# A minibinder along a strand of a Bacteroidales acyltransferase

The starting design, a 70-residue minibinder, sat with its fourth strand paired against a strand of its target, an acyltransferase from Bacteroidales. All structures and binding changes here were computed, not measured at the bench.

Target: MMIKVDSSCVINIGNNVIITNGRDYNPLSPNSRGSIFMSPNSQLYIGDLTGMSSPHIWVKNKILIGKNVNIGADCIILDNDCHSLDFKLRRRREIENNGFTPDYNSSFSSPITIEDDVLIGTRSIILKGVTIGSRSVIGAGSVVTRSIPADCIAGGNPCKVIRKINEQS

Starting binder: SIKKATKEFLKSLKAIFSDNTIDEDKVKYKSKEDDKIKSLEVKIRNKKGNAYLAKEIQKGDSDMITITKQ

Computed backbone of the complex, before any changes:
């Protein structure tokens, strides 16, 4: 698994966190391993009892993952655009003092929060500025561009609430 | 190889626990089923004195990493 964390970052991994790669631990995993990449001054928190398979996590601002979260195989959690929306900045190739291009340095970022007890289906994409509320379920293959309330089933691209989870057994 | 797997695991732990002490002298290696299952364990102490056990289990081209507070 590739992990690159700048010395200026804050990273905090909780108790009994499990990260797997490959198909022997999750048959839905790709052959490639997951990655964690953290830009200077970014923050990553992963709460107790959270598990994930072949995750792809890129932090420019802040990603907070709560307790008892299950993240399905090959999900992308990306709190930034990686590139500028300005094509003129995308053309600039000089490396600035922090080791990145003006294209990357000017890219927008906004915190992601995945609250406790959330389930995220395989091959979902969680984008900048999103909060996924506690106990909600995100369907496989979803692209989450807007926040999802607690206690919901949501899915699709763009991801939308399908129904609430208030069923009694 | 075991040396490469140990180096990669320690590099990952140092990236995650940069403010912690990693006891590299206490790395434990185990092999089962004719090298089909390999495990590495490393003890980690944070600056507050809390102890963690980081474990990596390799099975074929797959792995599982667990972090457990001691």
């Amino acid at each position: 698994m590739m992990i690159k964390v700048d010395s200026s970052c804050v990273i905090n991994i909780g108790n009994n966190v499990i990260i797997t790669n490959g198909r022997d631990y999750n048959p839905l995993s790709p052959n490639s391993r997951g990655s964690i990449f953290m830009s200077p001054n970014s923050q990553l928190y992963i709460g107790d009892l959270t598990g994930m398979s072949s995750p792809h996590i890129w932090v420019k601002n802040k990603i907070l993952i709560g307790k008892n979260v299950n993240i399905g195989a090959d999900c992308i959690i990306l709190d930034n655009d990686c590139h500028s929306l300005d094509f003129k900045l995308r053309r600039r190739r000089e490396i600035e003092n922090n080791g990145f291009t003006p294209d990357y340095n000017s890219s927008f970022s906004s915190p992601i929060t995945i609250e406790d007890d959330v389930l995220i289906g395989t091959r979902s994409i969680i984008l900048k500025g999103v909060t996924i509320g506690s106990r909600s379920v995100i369907g496989a293959g979803s692209v989450v561009t807007r926040s999802i309330p607690a206690d919901c089933i949501a899915g699709g691209n763009p991801c939308k609430v399908i129904r609430k989870i208030n069923e009694q057994s | 190889s075991i040396k490469k797997a140990t180096k990669e695991f320690l590099k990952s732990l140092k990236a995650i626990f940069s403010d912690n002490t990693i006891d590299e002298d206490k790395v434990k290696y185990k092999s089962k089923e004719d090298d089909k299952i390999k495990s590495l364990e490393v003890k980690i102490r944070n600056k507050k004195g809390n102890a963690y056990l980081a474990k990596e289990i390799q099975k074929g081209d797959s792995d599982m990493i667990t972090i457990t507070k001691q």

Binder Asp63, Ile65 and Ile67 made main-chain hydrogen bonds along target Asn16 to Asn21. Binder Lys59 and Ser62 met the loop carrying target Asp24 and Tyr25, while the binder's first helix covered target Ile3 and Ile11. Each round mutated the working design, meaning the best binder so far, and was judged against it.

## Around the target's Tyr25 loop

Round 1 put serine in place of Asp63, which bonded to target Asn21 and Arg33, and glutamine in place of Met64, which lay against target Ile18, Thr20 and Tyr25. The variant ranked worse and could not be placed reliably. Losing the Arg33 salt bridge or making a greasy contact polar might explain this.

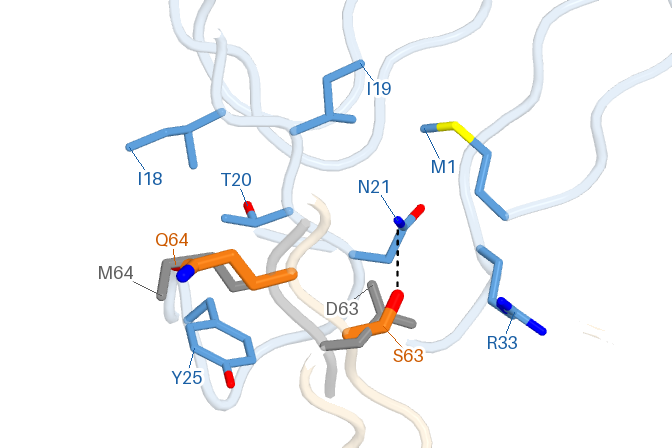
Serine in place of Asp63 and glutamine in place of Met64 near target Asn21, Tyr25 and Arg33, with old side chains gray, new ones orange and target residues blue. Dashes in these pictures mark polar contacts in a single prediction; some don't hold up in repeat predictions, and the text doesn't count them.

Round 2 tried arginine in place of Lys59, which touched target Asp24 and Tyr25, and valine in place of Met64, over target Ile18. Computed binding went down, and the pose was uncertain. Arginine kept the charge but changed the shape, while valine may have lacked reach.

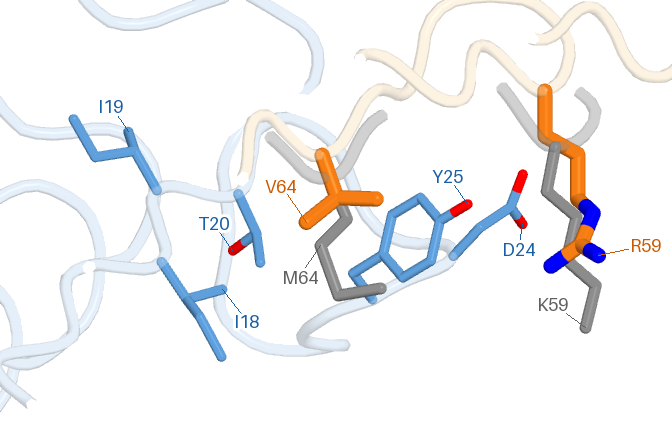
Arginine in place of Lys59 and valine in place of Met64, with target Ile18, Asp24 and Tyr25.

Round 3 had asparagine in place of Lys59 and phenylalanine in place of Ser62, which hydrogen-bonded to target Arg23 and Asp24. This was predicted to be harmful, and no clear arrangement emerged. A ring would remove serine's hydroxyl and could crowd the loop.

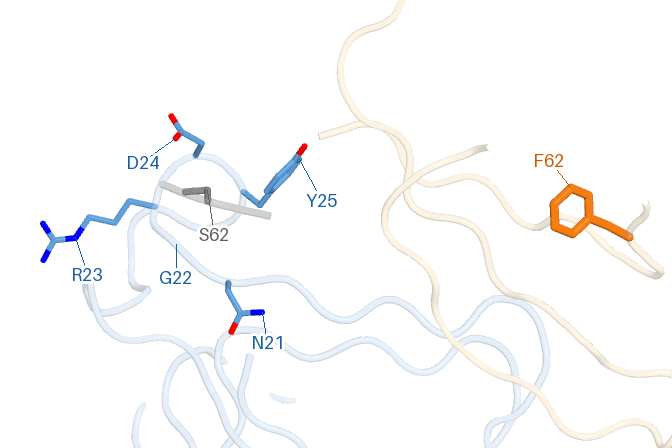
Phenylalanine in place of Ser62, overlaid on the earlier pose beside target Gly22 to Tyr25.

Round 4 brought phenylalanine in place of Lys59 and isoleucine in place of Asp61, whose backbone bonded to target Arg33. The pair was expected to reduce affinity and gave no dependable complex. Removing charges beside target Asp24 and Arg33 was a plausible cost.

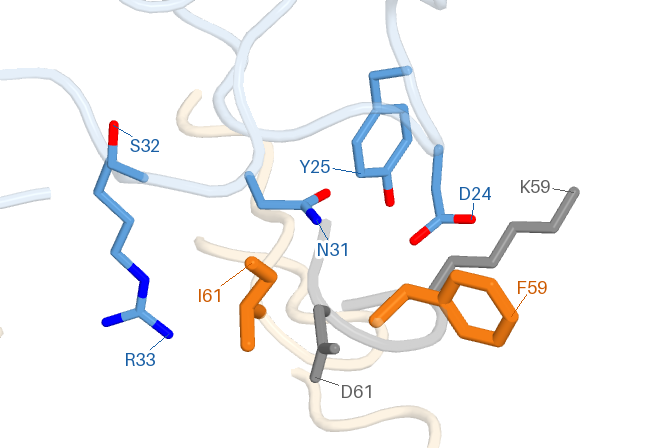
Phenylalanine in place of Lys59 and isoleucine in place of Asp61, with target Asp24, Tyr25 and Arg33.

Round 5 combined tyrosine in place of Lys59 with asparagine in place of Lys69, which rested on target Asn15 and bonded to it through the backbone. It ranked worse, with its placement unresolved. Either lysine could have mattered, and the starting sequence remained the working design.

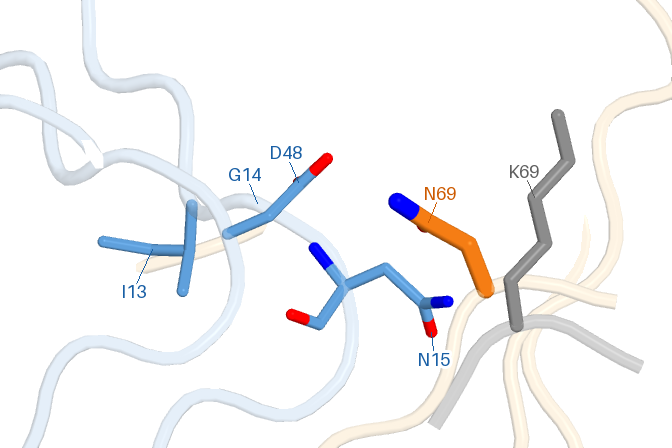
Asparagine in place of Lys69, superposed on the earlier pose near target Gly14 and Asn15.

## The paired strand and its neighbors

Round 6 introduced lysine in place of Ile2, which had no persistent target contact, and lysine in place of Met64, on target Ile18, Thr20 and Tyr25. It ranked better, and both mutations were kept. Binder Lys64 touched the same residues, Lys2 found no steady partner, and Ile57 now met target Tyr25. Lysine's long hydrocarbon stem probably stood in for methionine, though neither mutation was tested alone.

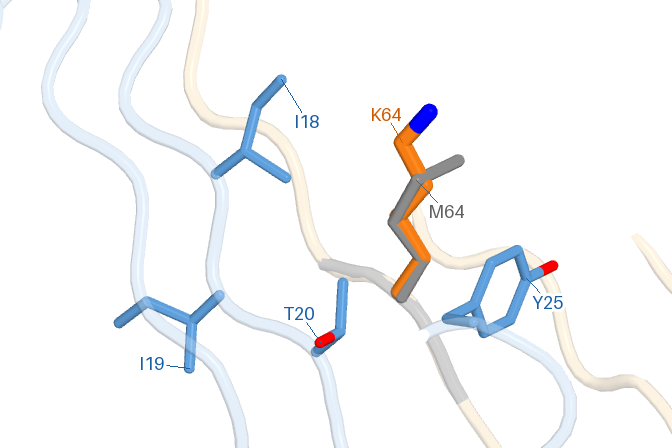
Lysine in place of Met64, with target Ile18, Thr20 and Tyr25.

Round 7 put glutamate in place of Asp63, the partner of target Asn21 and Arg33, and leucine in place of Ile65, backbone-paired with target Ile19. Computed binding went up, and both were carried forward. The strand pairing and salt bridge persisted, although an additional hydrogen bond to target Asn21 disappeared. The contacts did not explain the gain.

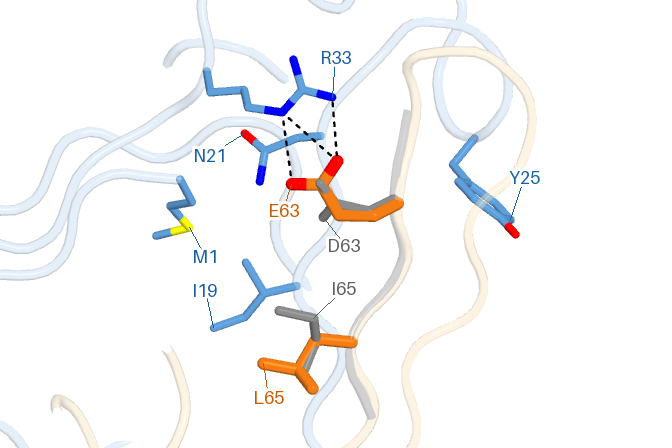
Glutamate in place of Asp63 and leucine in place of Ile65, with target Ile19, Asn21 and Arg33.

Round 8 tested phenylalanine in place of both Ile16, which touched target Ile3, and Glu63, salt-bridged to target Arg33. The variant ranked far worse and lacked a trustworthy pose. The missing charge or extra bulk on the helix could have been responsible.

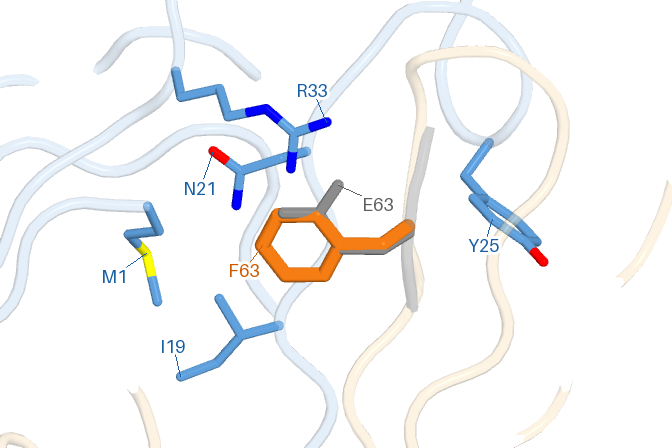
Phenylalanine in place of Glu63, with target Met1, Asn21 and Arg33.

Round 9 used alanine in place of Leu65, opposite target Ile19, and lysine in place of Thr68, which hydrogen-bonded to target Asn16. This was predicted to be very harmful, leaving the interface undefined. Alanine can still pair through its backbone, but may have supported the strand poorly; lysine may have forfeited threonine's bond.

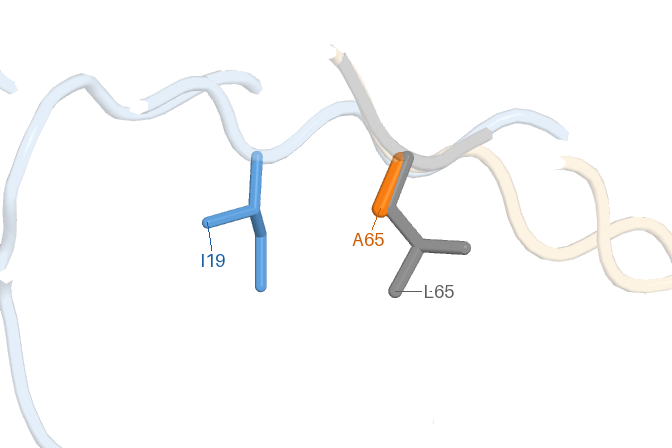
Alanine in place of Leu65, opposite target Ile19.

## The helix and the target's amino-terminal region

Round 10 made a single mutation, asparagine in place of Ser12, which by then only grazed target Met1 and Ile3. It was expected to enhance affinity and was retained. Binder Asn12 hydrogen-bonded to the target's Met1 backbone and leaned on its Ile3, probably because the amide reached farther than a hydroxyl. Binder Glu63 also bonded to that backbone, and binder Ile16 regained contact with target Ile11.

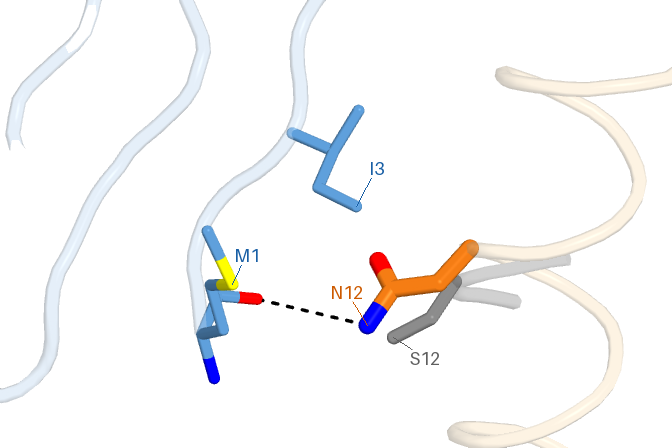
Asparagine in place of Ser12, with target Met1 and Ile3.

Round 11 set leucine in place of Ile16, on target Ile3 and Ile11, and glutamine in place of Tyr52, which brushed target Ile13. The pair was predicted to be helpful and entered the working design. Binder Leu16 touched target Ile3 and Ile13, and binder Phe17 also reached the latter. The new glutamine hydrogen-bonded to target Asn15 and the backbone of target Ile13 and Gly14. Repacking, the added bonds or both could have contributed.

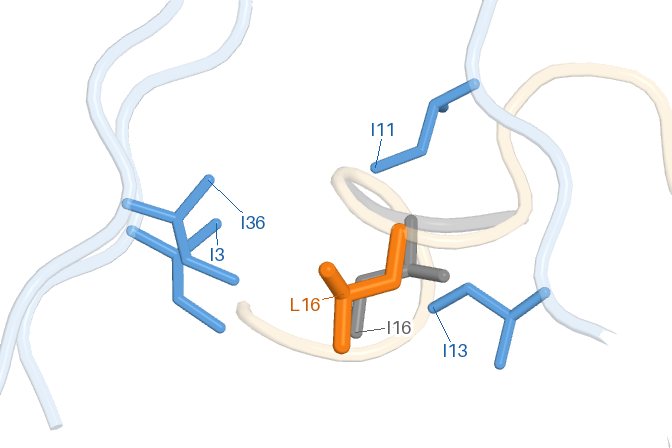
Leucine in place of Ile16, among target Ile3, Ile11, Ile13 and Ile36.

## The fourth strand and the loop leading into it

Round 12 tried tryptophan in place of Ile67, backbone-paired with target Asn16 and Val17, and histidine in place of Thr68, now only skimming target Asn15 and Asn16. Computed binding went down sharply, with no credible pose. The larger rings may have disturbed strand pairing.

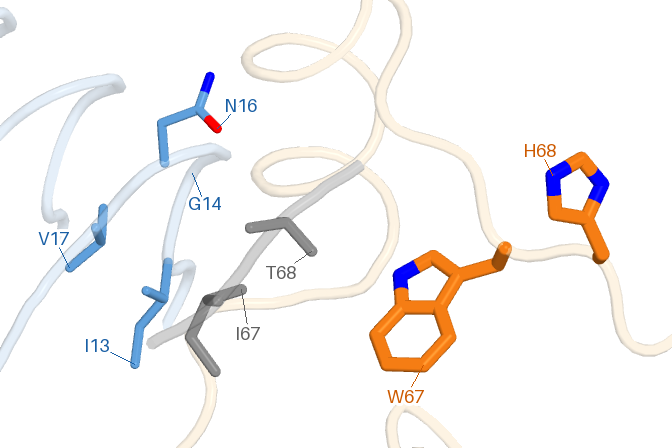
Tryptophan in place of Ile67 and histidine in place of Thr68, overlaid on the earlier pose by target Asn16 and Val17.

Round 13 had aspartate in place of Lys64, over target Ile18, Thr20 and Tyr25, and phenylalanine in place of Leu65, paired with target Ile19. It ranked far worse, and its contacts could not be established. A short carboxylate probably suited that largely nonpolar patch poorly, though the ring might also have interfered.

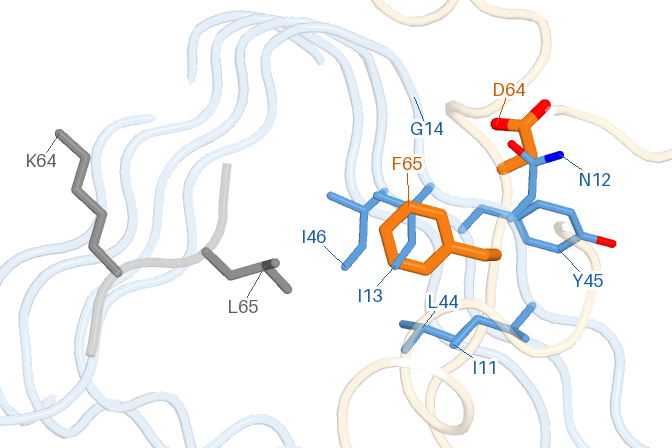
Aspartate in place of Lys64 and phenylalanine in place of Leu65, mapped onto the earlier pose with target Ile11, Ile13 and Tyr45.

Round 14 put glycine in place of Ser62, bonded to target Arg23 and Asp24, and aspartate in place of Glu63, which engaged target Met1, Asn21 and Arg33. This was expected to reduce affinity greatly, and the pose was unreliable. Glycine may have loosened the loop contact, while the shorter acid may have missed target Met1.

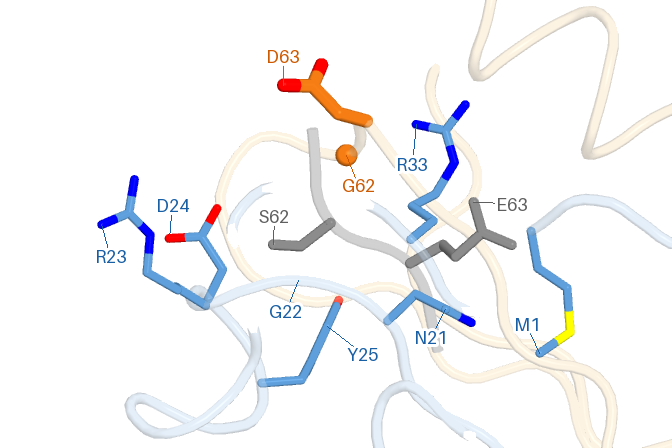
Glycine in place of Ser62 and aspartate in place of Glu63, on the earlier pose near target Asn21, Asp24 and Arg33.

Round 15 brought isoleucine in place of Lys59, against target Asp24 and Tyr25, and glutamate in place of Asp61, now scarcely touching target Arg33. It ranked much worse, without a settled placement. Every variant lacking binder Lys59 had lost ground, suggesting that lysine mattered, although each carried another mutation.

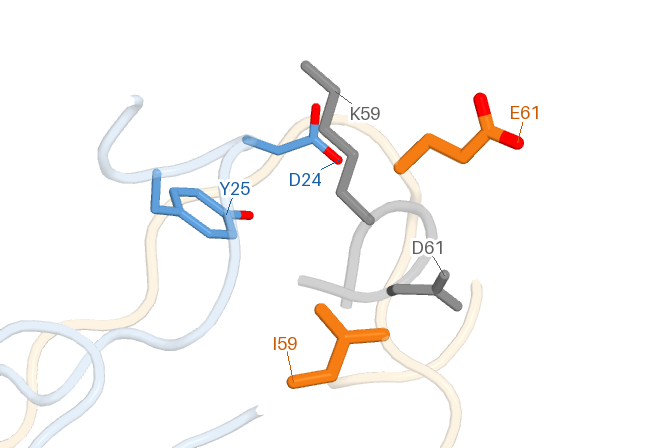
Isoleucine in place of Lys59 and glutamate in place of Asp61, superposed on the earlier pose by target Asp24 and Tyr25.

Round 16 tested tyrosine in place of binder Asn12, which contacted target Met1 and Ile3, and leucine in place of Asp61, at the fringe of target Arg33. The pair was predicted to be strongly harmful and yielded no convincing complex. Losing asparagine's bond to the target backbone was a likely contributor.

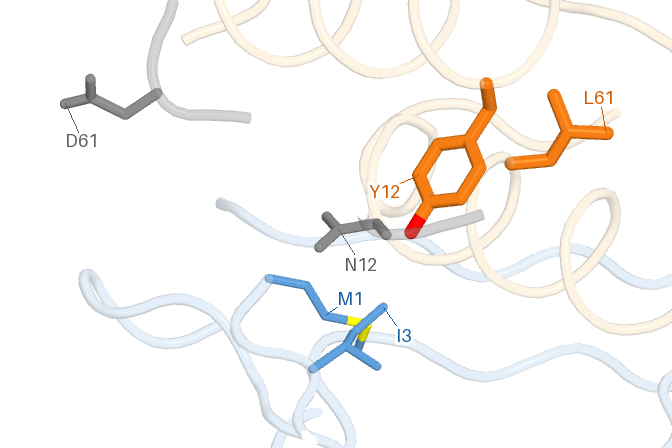
Tyrosine in place of Asn12 and leucine in place of Asp61, on the earlier pose with target Met1 and Ile3.

Round 17 restored aspartate in place of Glu63, the partner of target Met1, Asn21 and Arg33, and methionine in place of Lys64, on the target's Ile18 patch. Computed binding went far down, leaving the geometry uncertain. Both residues had made contacts in the starting design, so their value may have depended on the surrounding sequence.

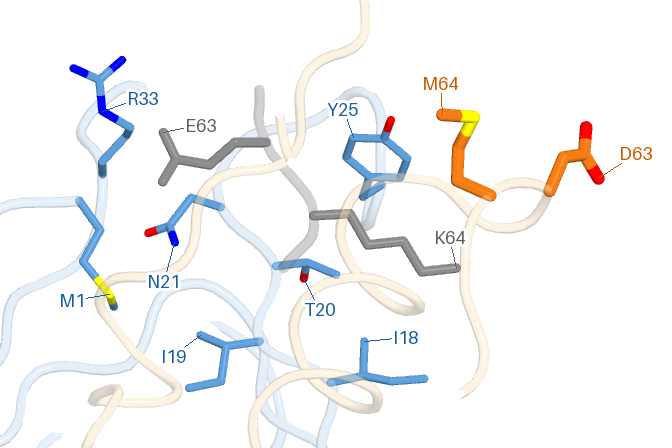
Aspartate in place of Glu63 and methionine in place of Lys64, overlaid on the earlier pose near target Ile18, Tyr25 and Arg33.

Round 18 combined lysine in place of Gly60, lightly touching target Asp24, with leucine in place of Thr68, just meeting target Asn15 and Asn16. It ranked far worse and could not be positioned with confidence. Such marginal contacts did not explain the drop, though the binder's loop may have needed glycine's backbone freedom.

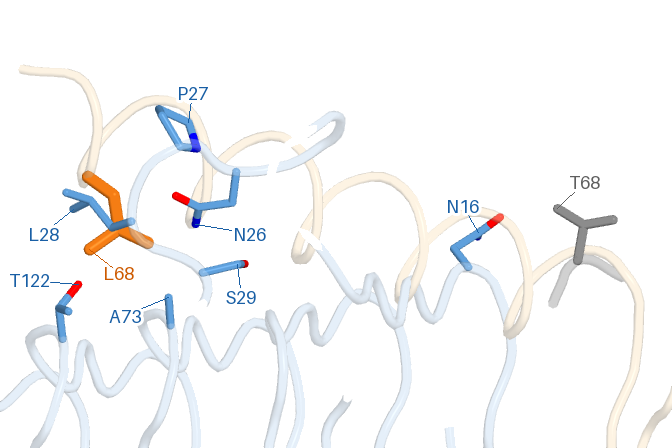
Leucine in place of Thr68, mapped onto the earlier pose with target Asn16, Pro27 and Leu28.

## The interface as a whole

The best design came from round 11 and ranked far better than the start, with a confidently predicted interface. It carried Lys2, Asn12, Leu16, Gln52, Glu63, Lys64 and Leu65.

Final binder: SKKKATKEFLKNLKALFSDNTIDEDKVKYKSKEDDKIKSLEVKIRNKKGNAQLAKEIQKGDSEKLTITKQ

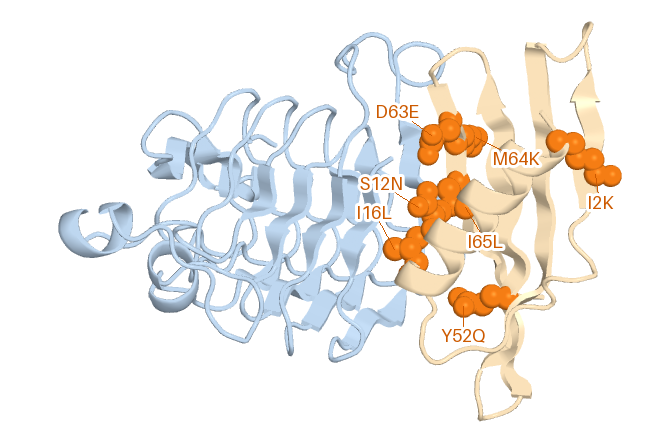
The final complex, with the target pale blue, the binder pale orange and side chains that differ from the start as orange spheres.

The predictions favored a binder strand pairing through positions 63, 65 and 67 with target Asn16 to Asn21. Along it, they preferred glutamate at 63 for target Arg33, a long lysine at 64 across target Ile18, Thr20 and Tyr25, and medium aliphatic side chains at 65 and 67. Binder Lys59 and the small, hydrogen-bonding Ser62 suited the target's Asp24 and Tyr25.

Elsewhere, they favored nonpolar binder residues at 15 to 17 over target Ile3, Val5 and Ile13, with amides at 12 and 52 reaching target backbone. Only asparagine at 12 was isolated as a predicted gain. The paired mutations argued against aromatic bulk at the helix contacts or along the strand, shortening positions 62 to 65, and replacing binder Lys59.